Designing a minibinder against NADH-quinone oxidoreductase subunit C

The target is subunit C of bacterial NADH-quinone oxidoreductase, the enzyme known as respiratory complex I.

Target sequence: MTPERFSRQLEQFFGTEARFADKGGAQWEVKIPRDRCLPLLSFCRENSFVHLAFVSAIDWIGEDEIELVYHLWSYEHRVHVLVKTRLEREKPWMFTAYRLWGHAQAYEQEIHEMMGVFFLGNPDLSSLFLHNWKDRPPLRKDFDSRAYSMKAYTLSGLGLAPEDEEDANVPS

The starting binder, 65 residues long: DIEKEILIDAAKSMKKALKEYKEKVKNGSNPEDDRQYKKLKEIKESFKAALKDSGYEELIPIIFD

In silico complex, binder last:
């Protein structure tokens, strides 16, 4: 499958809501609104992207958003797809991907603990939703902590060591 | 219908979280619990809007009954 063919399929099924980019190096990017993200993930899975490598999150403090990144792989086409969606920081919720990929559950739990995102329908999160909100400091004061957490999530998913950088903005 | 199952799971999860937080607010004096409960209610309304936009509005009264 070529990037042009995949992009046309996305436009056919999602219109302008799915924004495709070929990042080169057999890596594609699709940006999608939250409410269409689950159908898009399902579409990708039905179209050979059967492997969820990991899920990561990025805290865009200056934009008042949290970005989720679903890292998908196609063994058939040997291509990565990064599915990206933005959540409002004050209403940070997403549908669970648990029924699409069972191991998404653990990534969602980690992101919830670190970023406060509510993954609705995740079977392990009911008590953690309440605990993390109660025990976590307000979202404004720990730039270095949040950046460290983002790098740690990315590292565990990719198997890469992060650079320890003084400006703690997102590495992706 | 896997999307419908996911939406039902999500709604059950939200209902449980709201119930638990409502009890924490009733039984506690922690202002943080009240703030978090208000935020959960905002998330509930955002989720209900998503159900309407996805054509699953009929699930709302069944789930949040």
């Amino acid at each position: 499958m070529t990037p042009e063919r995949f992009s046309r399929q996305l436009e056919q099924f999602f219109g302008t809501e799915a924004r495709f980019a070929d990042k080169g190096g057999a890596q594609w990017e699709v940006k999608i609104p939250r409410d269409r993200c689950l159908p898009l993930l399902s579409f990708c899975r039905e179209n050979s992207f059967v492997h969820l490598a990991f899920v990561s999150a990025i805290d865009w403090i200056g934009e008042d958003e949290i970005e989720l990144v679903y890292h998908l792989w196609s063994y058939e086409h040997r291509v990565h797809v990064l599915v990206k969606t933005r959540l409002e920081r004050e209403k940070p919720w997403m549908f669970t991907a648990y029924r699409l990929w069972g191991h998404a559950q653990a990534y969602e739990q980690e992101i919830h603990e670190m970023m406060g995102v509510f993954f609705l329908g995740n079977p392990d999160l009911s008590s953690l939703f309440l605990h993390n909100w109660k025990d976590r400091p307000p979202l404004r004061k720990d730039f270095d902590s949040r950046a460290y957490s983002m790098k740690a999530y990315t590292l565990s998913g990719l198997g890469l060591a992060p650079e320890d950088e003084e400006d703690a903005n997102v590495p992706s | 219908d896997i999307e419908k199952e996911i939406l039902i799971d999500a709604a059950k999860s939200m209902k449980k979280a709201l119930k638990e937080y409502k009890e924490k607010v009733k039984n506690g004096s922690n202002p943080e619990d009240d703030r978090q409960y208000k935020k959960l209610k905002e998330i509930k309304e955002s989720f209900k809007a998503a159900l309407k936009d996805s054509g699953y509005e009929e699930l709302i009264p069944i789930i949040f009954d």

The site combines hydrophobic strand residues (W93, F95, F118, L120) with helical residues such as L38 and L130 and loop residues such as K91 and R99. Two binder helices lie across it.

All structures and outcomes here are computed rather than measured. Each trial mutates the incumbent, meaning the best design so far. Mutated positions belong to the binder, and the residues they contact belong to the target.

Trial 1. The mutations are S13T and F47H. S13, in helix 1, grazes L120 and G121, while F47, in helix 2, sits against W93, F95 and L120. The predicted interface is far worse than the incumbent's. No reliable pose emerges, but a polar histidine is plausibly a poor match for that greasy patch.

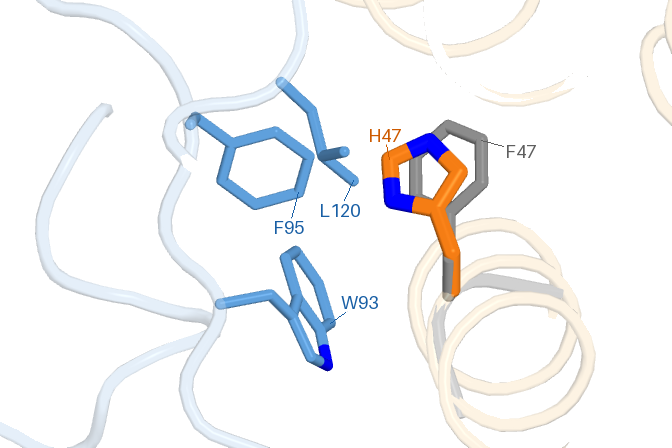
F47H near W93, F95 and L120, overlaid on the earlier pose, with the old side chain gray, the new one orange and target residues blue. In every panel, a dashed line is a polar contact in that particular model; the text goes by what most predictions agree on, which may be fewer bonds.

Trial 2. F47A comes with E5Q and D9S, which replace two helix 1 acids salt-bridged to R99. The variant performs far worse in the model, and its placement is uncertain. Losing both charges and most of a hydrophobic side chain could each contribute.

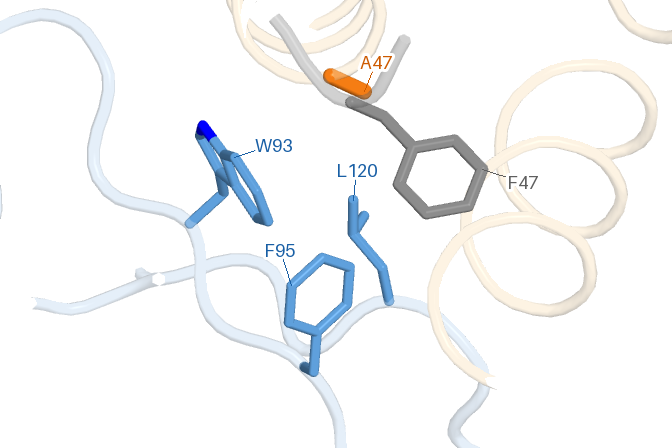
F47A with target W93, F95 and L120.

Trial 3. F47M joins A10L and Y21N in helix 1, where A10 touches L120 and Y21 touches L130. Computed affinity drops sharply. Without a trustworthy pose, crowding at position 10 is only a guess.

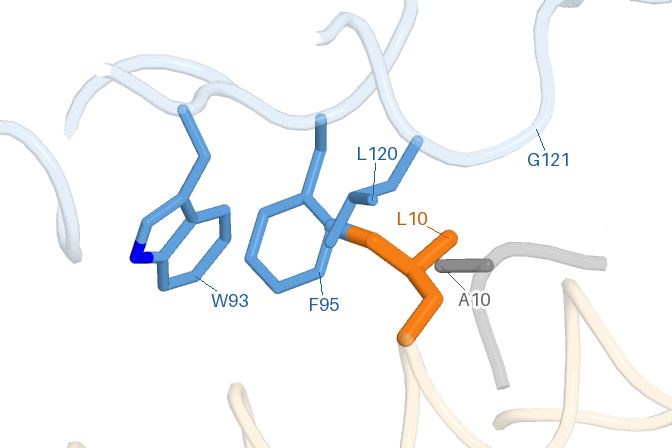
A10L with target W93, F95, L120 and G121.

Trial 4. This one combines I6D, E20R and F47V. In helix 1, I6 rests on L38 and R99, and E20 on L130. We'd expect much weaker binding. The model settles on no pose, though putting an acid against L38 may be costly.

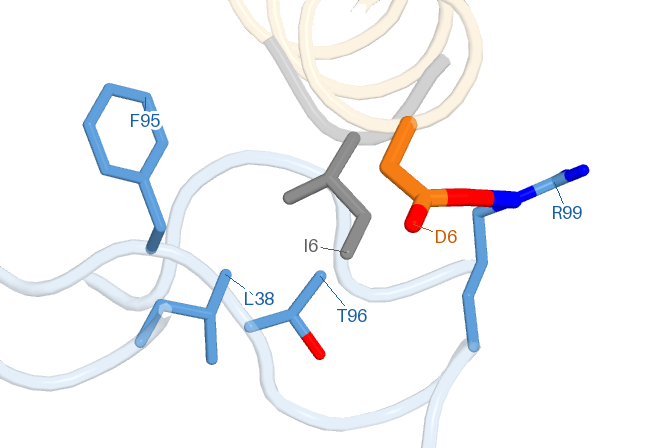
I6D with target L38, F95, T96 and R99.

Trial 5. A10I, E20L and Y21M alter helix 1 contacts with L120 and L130. The interface is likely worse than the incumbent's. All three replacements are hydrophobic, yet no dependable pose results, so contacts offer no explanation.

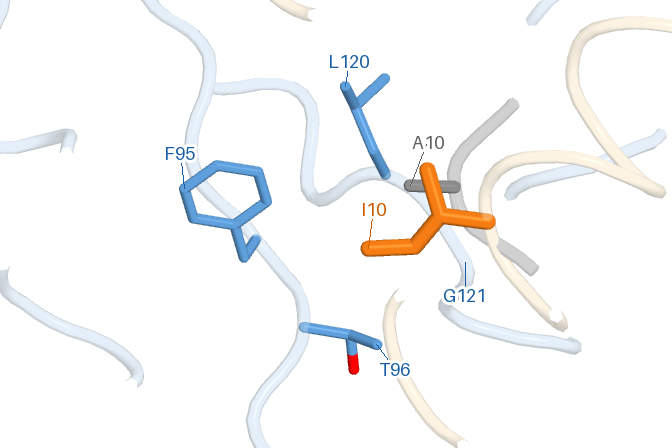
A10I with target F95, T96, L120 and G121.

Trial 6. D9Y replaces an R99 salt bridge partner, and E20H changes a contact with L130. The variant is predicted to perform far worse. Its pose is unresolved, and the missing charge is one possible cause. The starting design remains the incumbent.

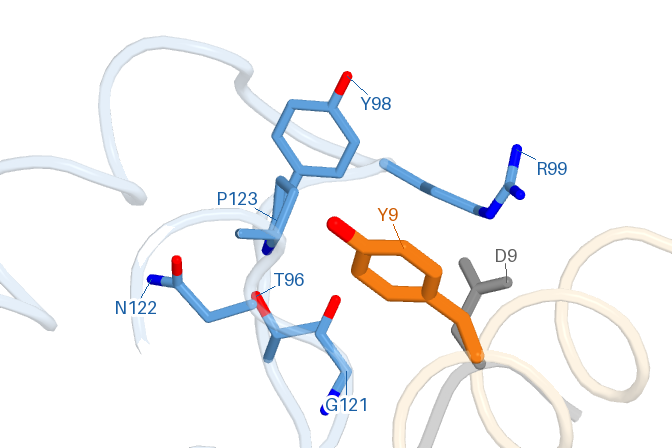
D9Y near target R99, G121 and P123, overlaid on the earlier pose.

Trial 7. E3L and L7Y in helix 1 accompany F47L. E3 only brushes P39, L7 contacts F95, and F47 covers W93, F95 and L120. In silico, affinity improves greatly, and all three mutations carry forward. L3 now lies against L38, P39 and S42, Y7 spans L38 and F95, and L47 keeps all three partners. Broader hydrophobic coverage probably outweighs a lost hydrogen bond from binder K16 to S126, though no single mutation can take the credit.

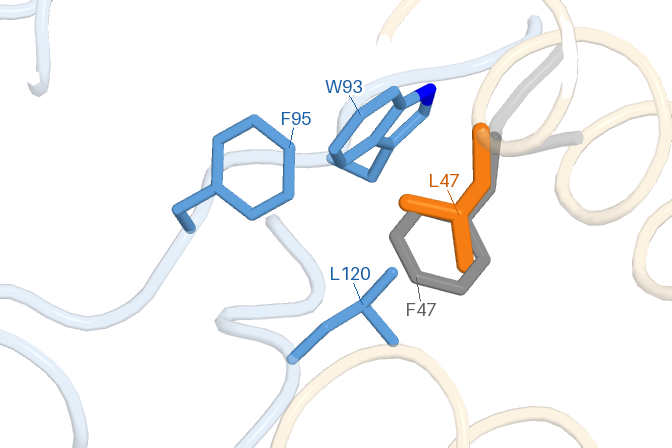
F47L with target W93, F95 and L120.

Trial 8. L40I, E42Y and D53E all fall in helix 2. L40 has no consistent partner in the incumbent, E42 leans on K91, and D53 sits near the similarly charged D35. We'd expect much weaker binding. I40 reaches F129, Y42 adds W93, and E53 lands near another acid, target E17. Meanwhile binder S46 loses its hydrogen bond to W93, L47 leaves that ring and I43 trades F118 for W133. Peripheral gains seem to cost central packing.

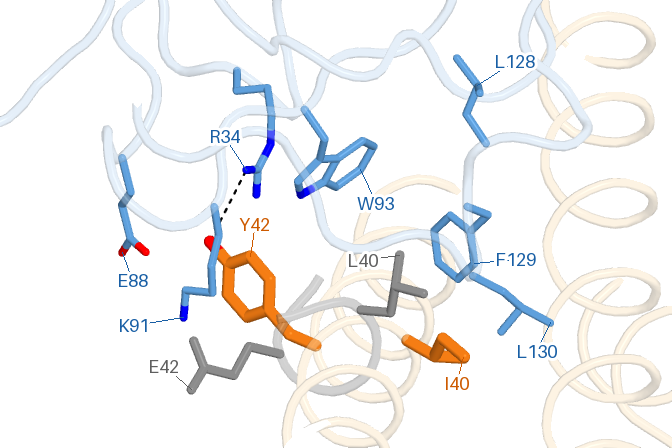
E42Y and L40I with target K91, W93 and F129.

Trial 9. The pair is I6W and L47M. I6 touches L38, R99 and L100, and L47 touches W93, F95 and L120. The predicted interface is far worse. The binder moves, taking W6 over to K91, P92, W93, F118 and L120, while M47 keeps only F95 and binder I2 and E5 stop resting on R99. Tryptophan may be too large for the original spot.

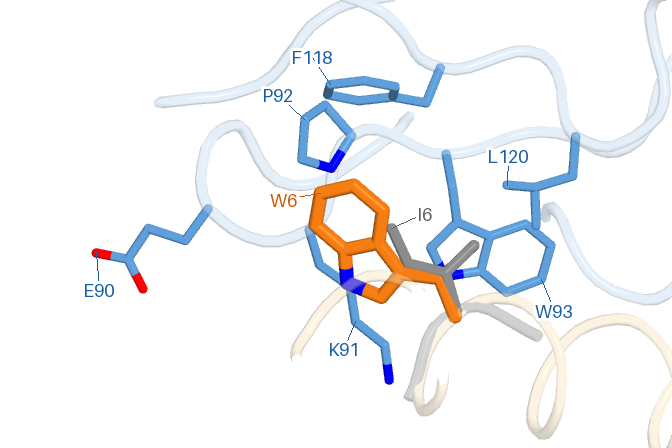
I6W near target K91, W93 and F118, with the old binder overlaid on the new pose.

Trial 10. The mutations are E5Q, E20S and I43M. E5 pairs with R99, E20 now has no regular partner, and I43, in helix 2, contacts K91, W93 and F118. The variant performs worse in the model. In a shifted pose, Q5 touches R99 without the salt bridge, S20 stays free and M43 trades K91 for L120. Binder E32 and K39 form new salt bridges, apparently too little to offset that loss and the broken links from binder S46 and L47 to W93.

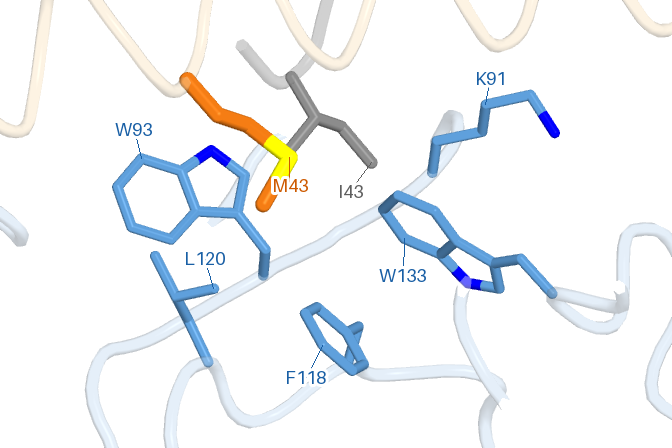
I43M with target K91, W93, F118 and L120.

Trial 11. L3K, E5I and D9E change the start of helix 1, where L3 covers L38, P39 and S42 and both acids pair with R99. Computed affinity falls steeply. The pose moves, K3 retains only P39 and I5 hardly reaches R99, although E9 keeps its salt bridge. Lost hydrophobic cover and a lost charge pair are both likely factors.

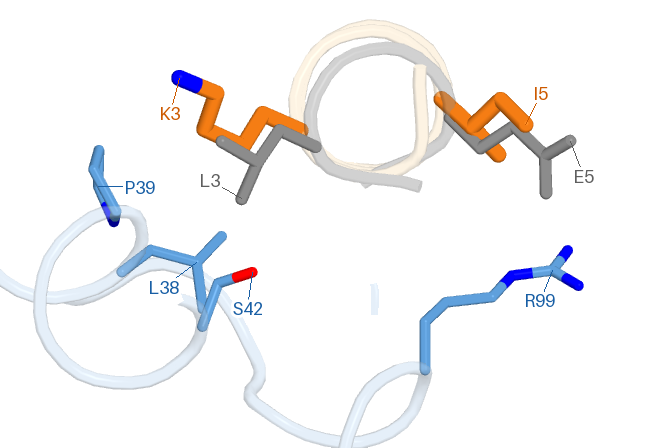
L3K and E5I with target L38, P39, S42 and R99.

Trial 12. A10L and Q36L come with the reversion L47F. A10 touches F95 and L120, Q36 in helix 2 skims F118 and D135, and L47 meets W93, F95 and L120. We'd expect far weaker binding. L10 gains no partners, L36 reaches W133 and K134, and F47 misses W93. The binder shifts and its I2 and E5 slip from R99, suggesting that extra bulk disturbs the fit.

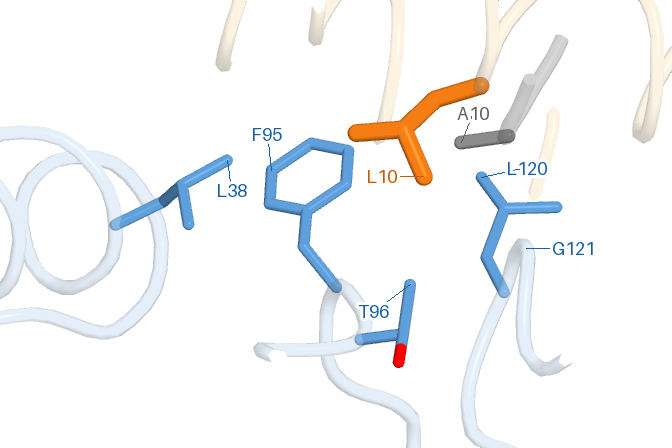
A10L with target L38, F95 and L120.

Trial 13. Here we have I6V, K24D and K39G. I6 contacts L38, R99 and L100, K24 in helix 1 has no lasting partner, and K39 in helix 2 grazes E90. The interface is likely far worse. V6 drops L100, D24 stays free and G39 merely brushes K91 and W133. The pose changes, adding some contacts but separating binder M14 from L120, I43 from F118 and S46's hydroxyl from W93. Glycine may loosen helix 2.

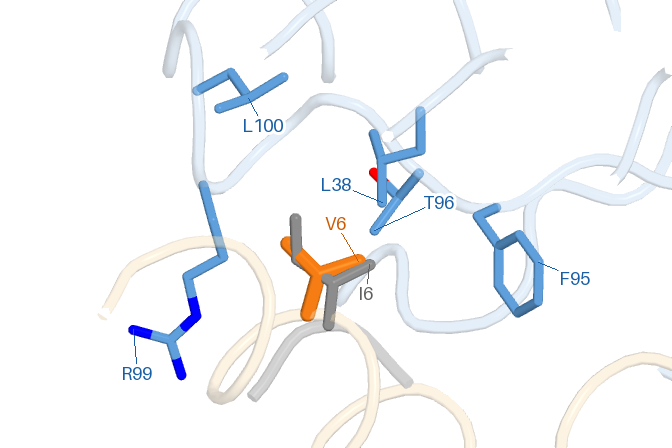
I6V with target L38, R99 and L100.

Trial 14. I6T and E42A shrink the side chain facing L38, R99 and L100 and the one facing K91. The variant is predicted to perform better, and it becomes the incumbent with both mutations. T6 touches only L38, and A42 still meets K91. The contacts don't explain the gain, though alanine's preference for helices might help.

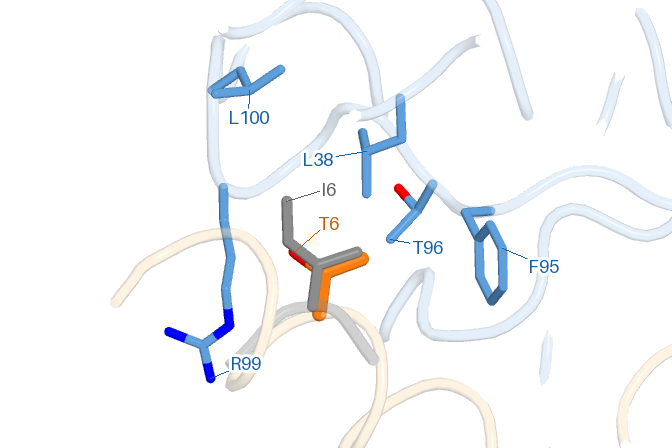
I6T with target L38, R99 and L100.

Trial 15. Y7F alters the residue spanning L38 and F95, and A50I the helix 2 residue against D35, W93 and F95. In silico, affinity declines. F7 keeps only F95, I50 gains no partners, and binder S46 loses its hydrogen bond to R34 while Q36 leaves W133. Either the missing hydroxyl or the added bulk could be responsible.

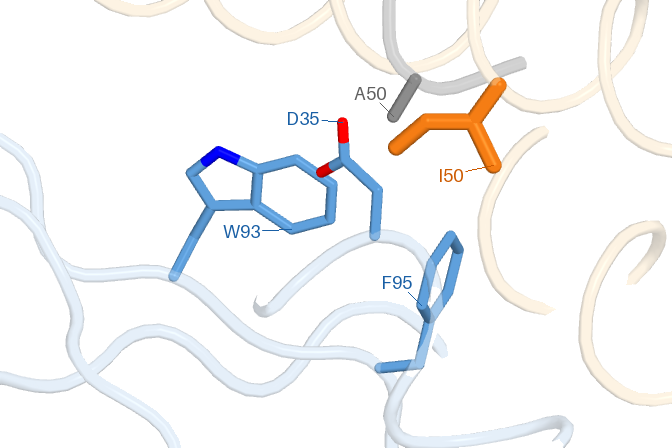
A50I with target D35, W93 and F95.

Trial 16. The mutations are Y7G, K16L and I43M. Y7 covers L38 and F95, K16 in helix 1 just reaches S126, and I43 contacts K91, W93 and F118. We'd expect much weaker binding. G7 scarcely meets F95, L16 finds no stable partner and M43 adds P92. Binder L3 and T6 pick up F95, with L3 abandoning L38. The gap left by the ring is a likely cause.

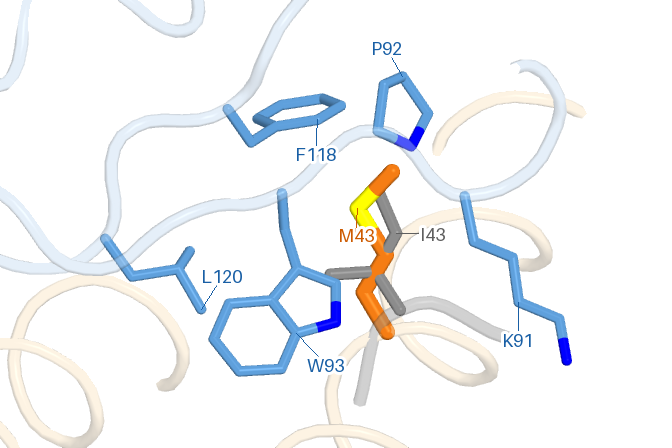
I43M with target K91, P92, W93 and F118.

The overall best is the trial 14 design, carrying E3L, I6T, L7Y, E42A and F47L. Its interface is confidently modelled and predicted to be far better than the starting one.

Final sequence: DILKETYIDAAKSMKKALKEYKEKVKNGSNPEDDRQYKKLKAIKESLKAALKDSGYEELIPIIFD

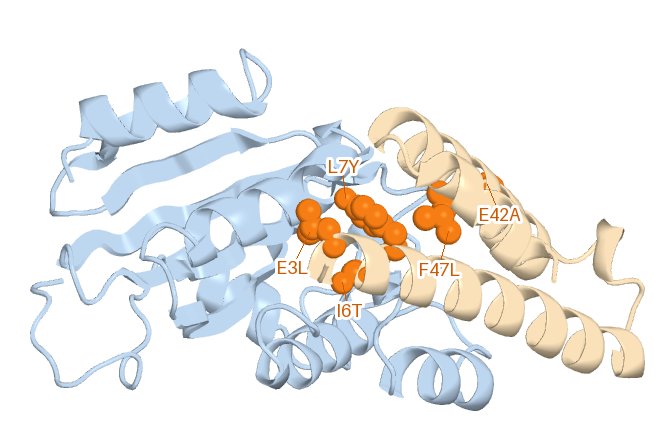
The final complex, target pale blue and binder pale orange, with side chains that differ from the start as orange spheres.

So what does this target want? Every trial changes several residues, so preferences at single positions are inferences. The predictions favor hydrophobic cover of W93, F95, F118 and L120 by binder I43 and L47, with small alanines at 10 and 50 and with S46 hydrogen bonding to R34 and W93. On helix 1, they favor leucine at 3 and tyrosine at 7 around target L38, and acids at 5 and 9 to pair with R99. Threonine at 6 and alanine at 42 do well together.

They disfavor bulk at 10 and 50, tryptophan at 6, lysine at 3 and glycine in the helices. New contacts at the rim do not appear to pay when helix 2 loses its hold on W93.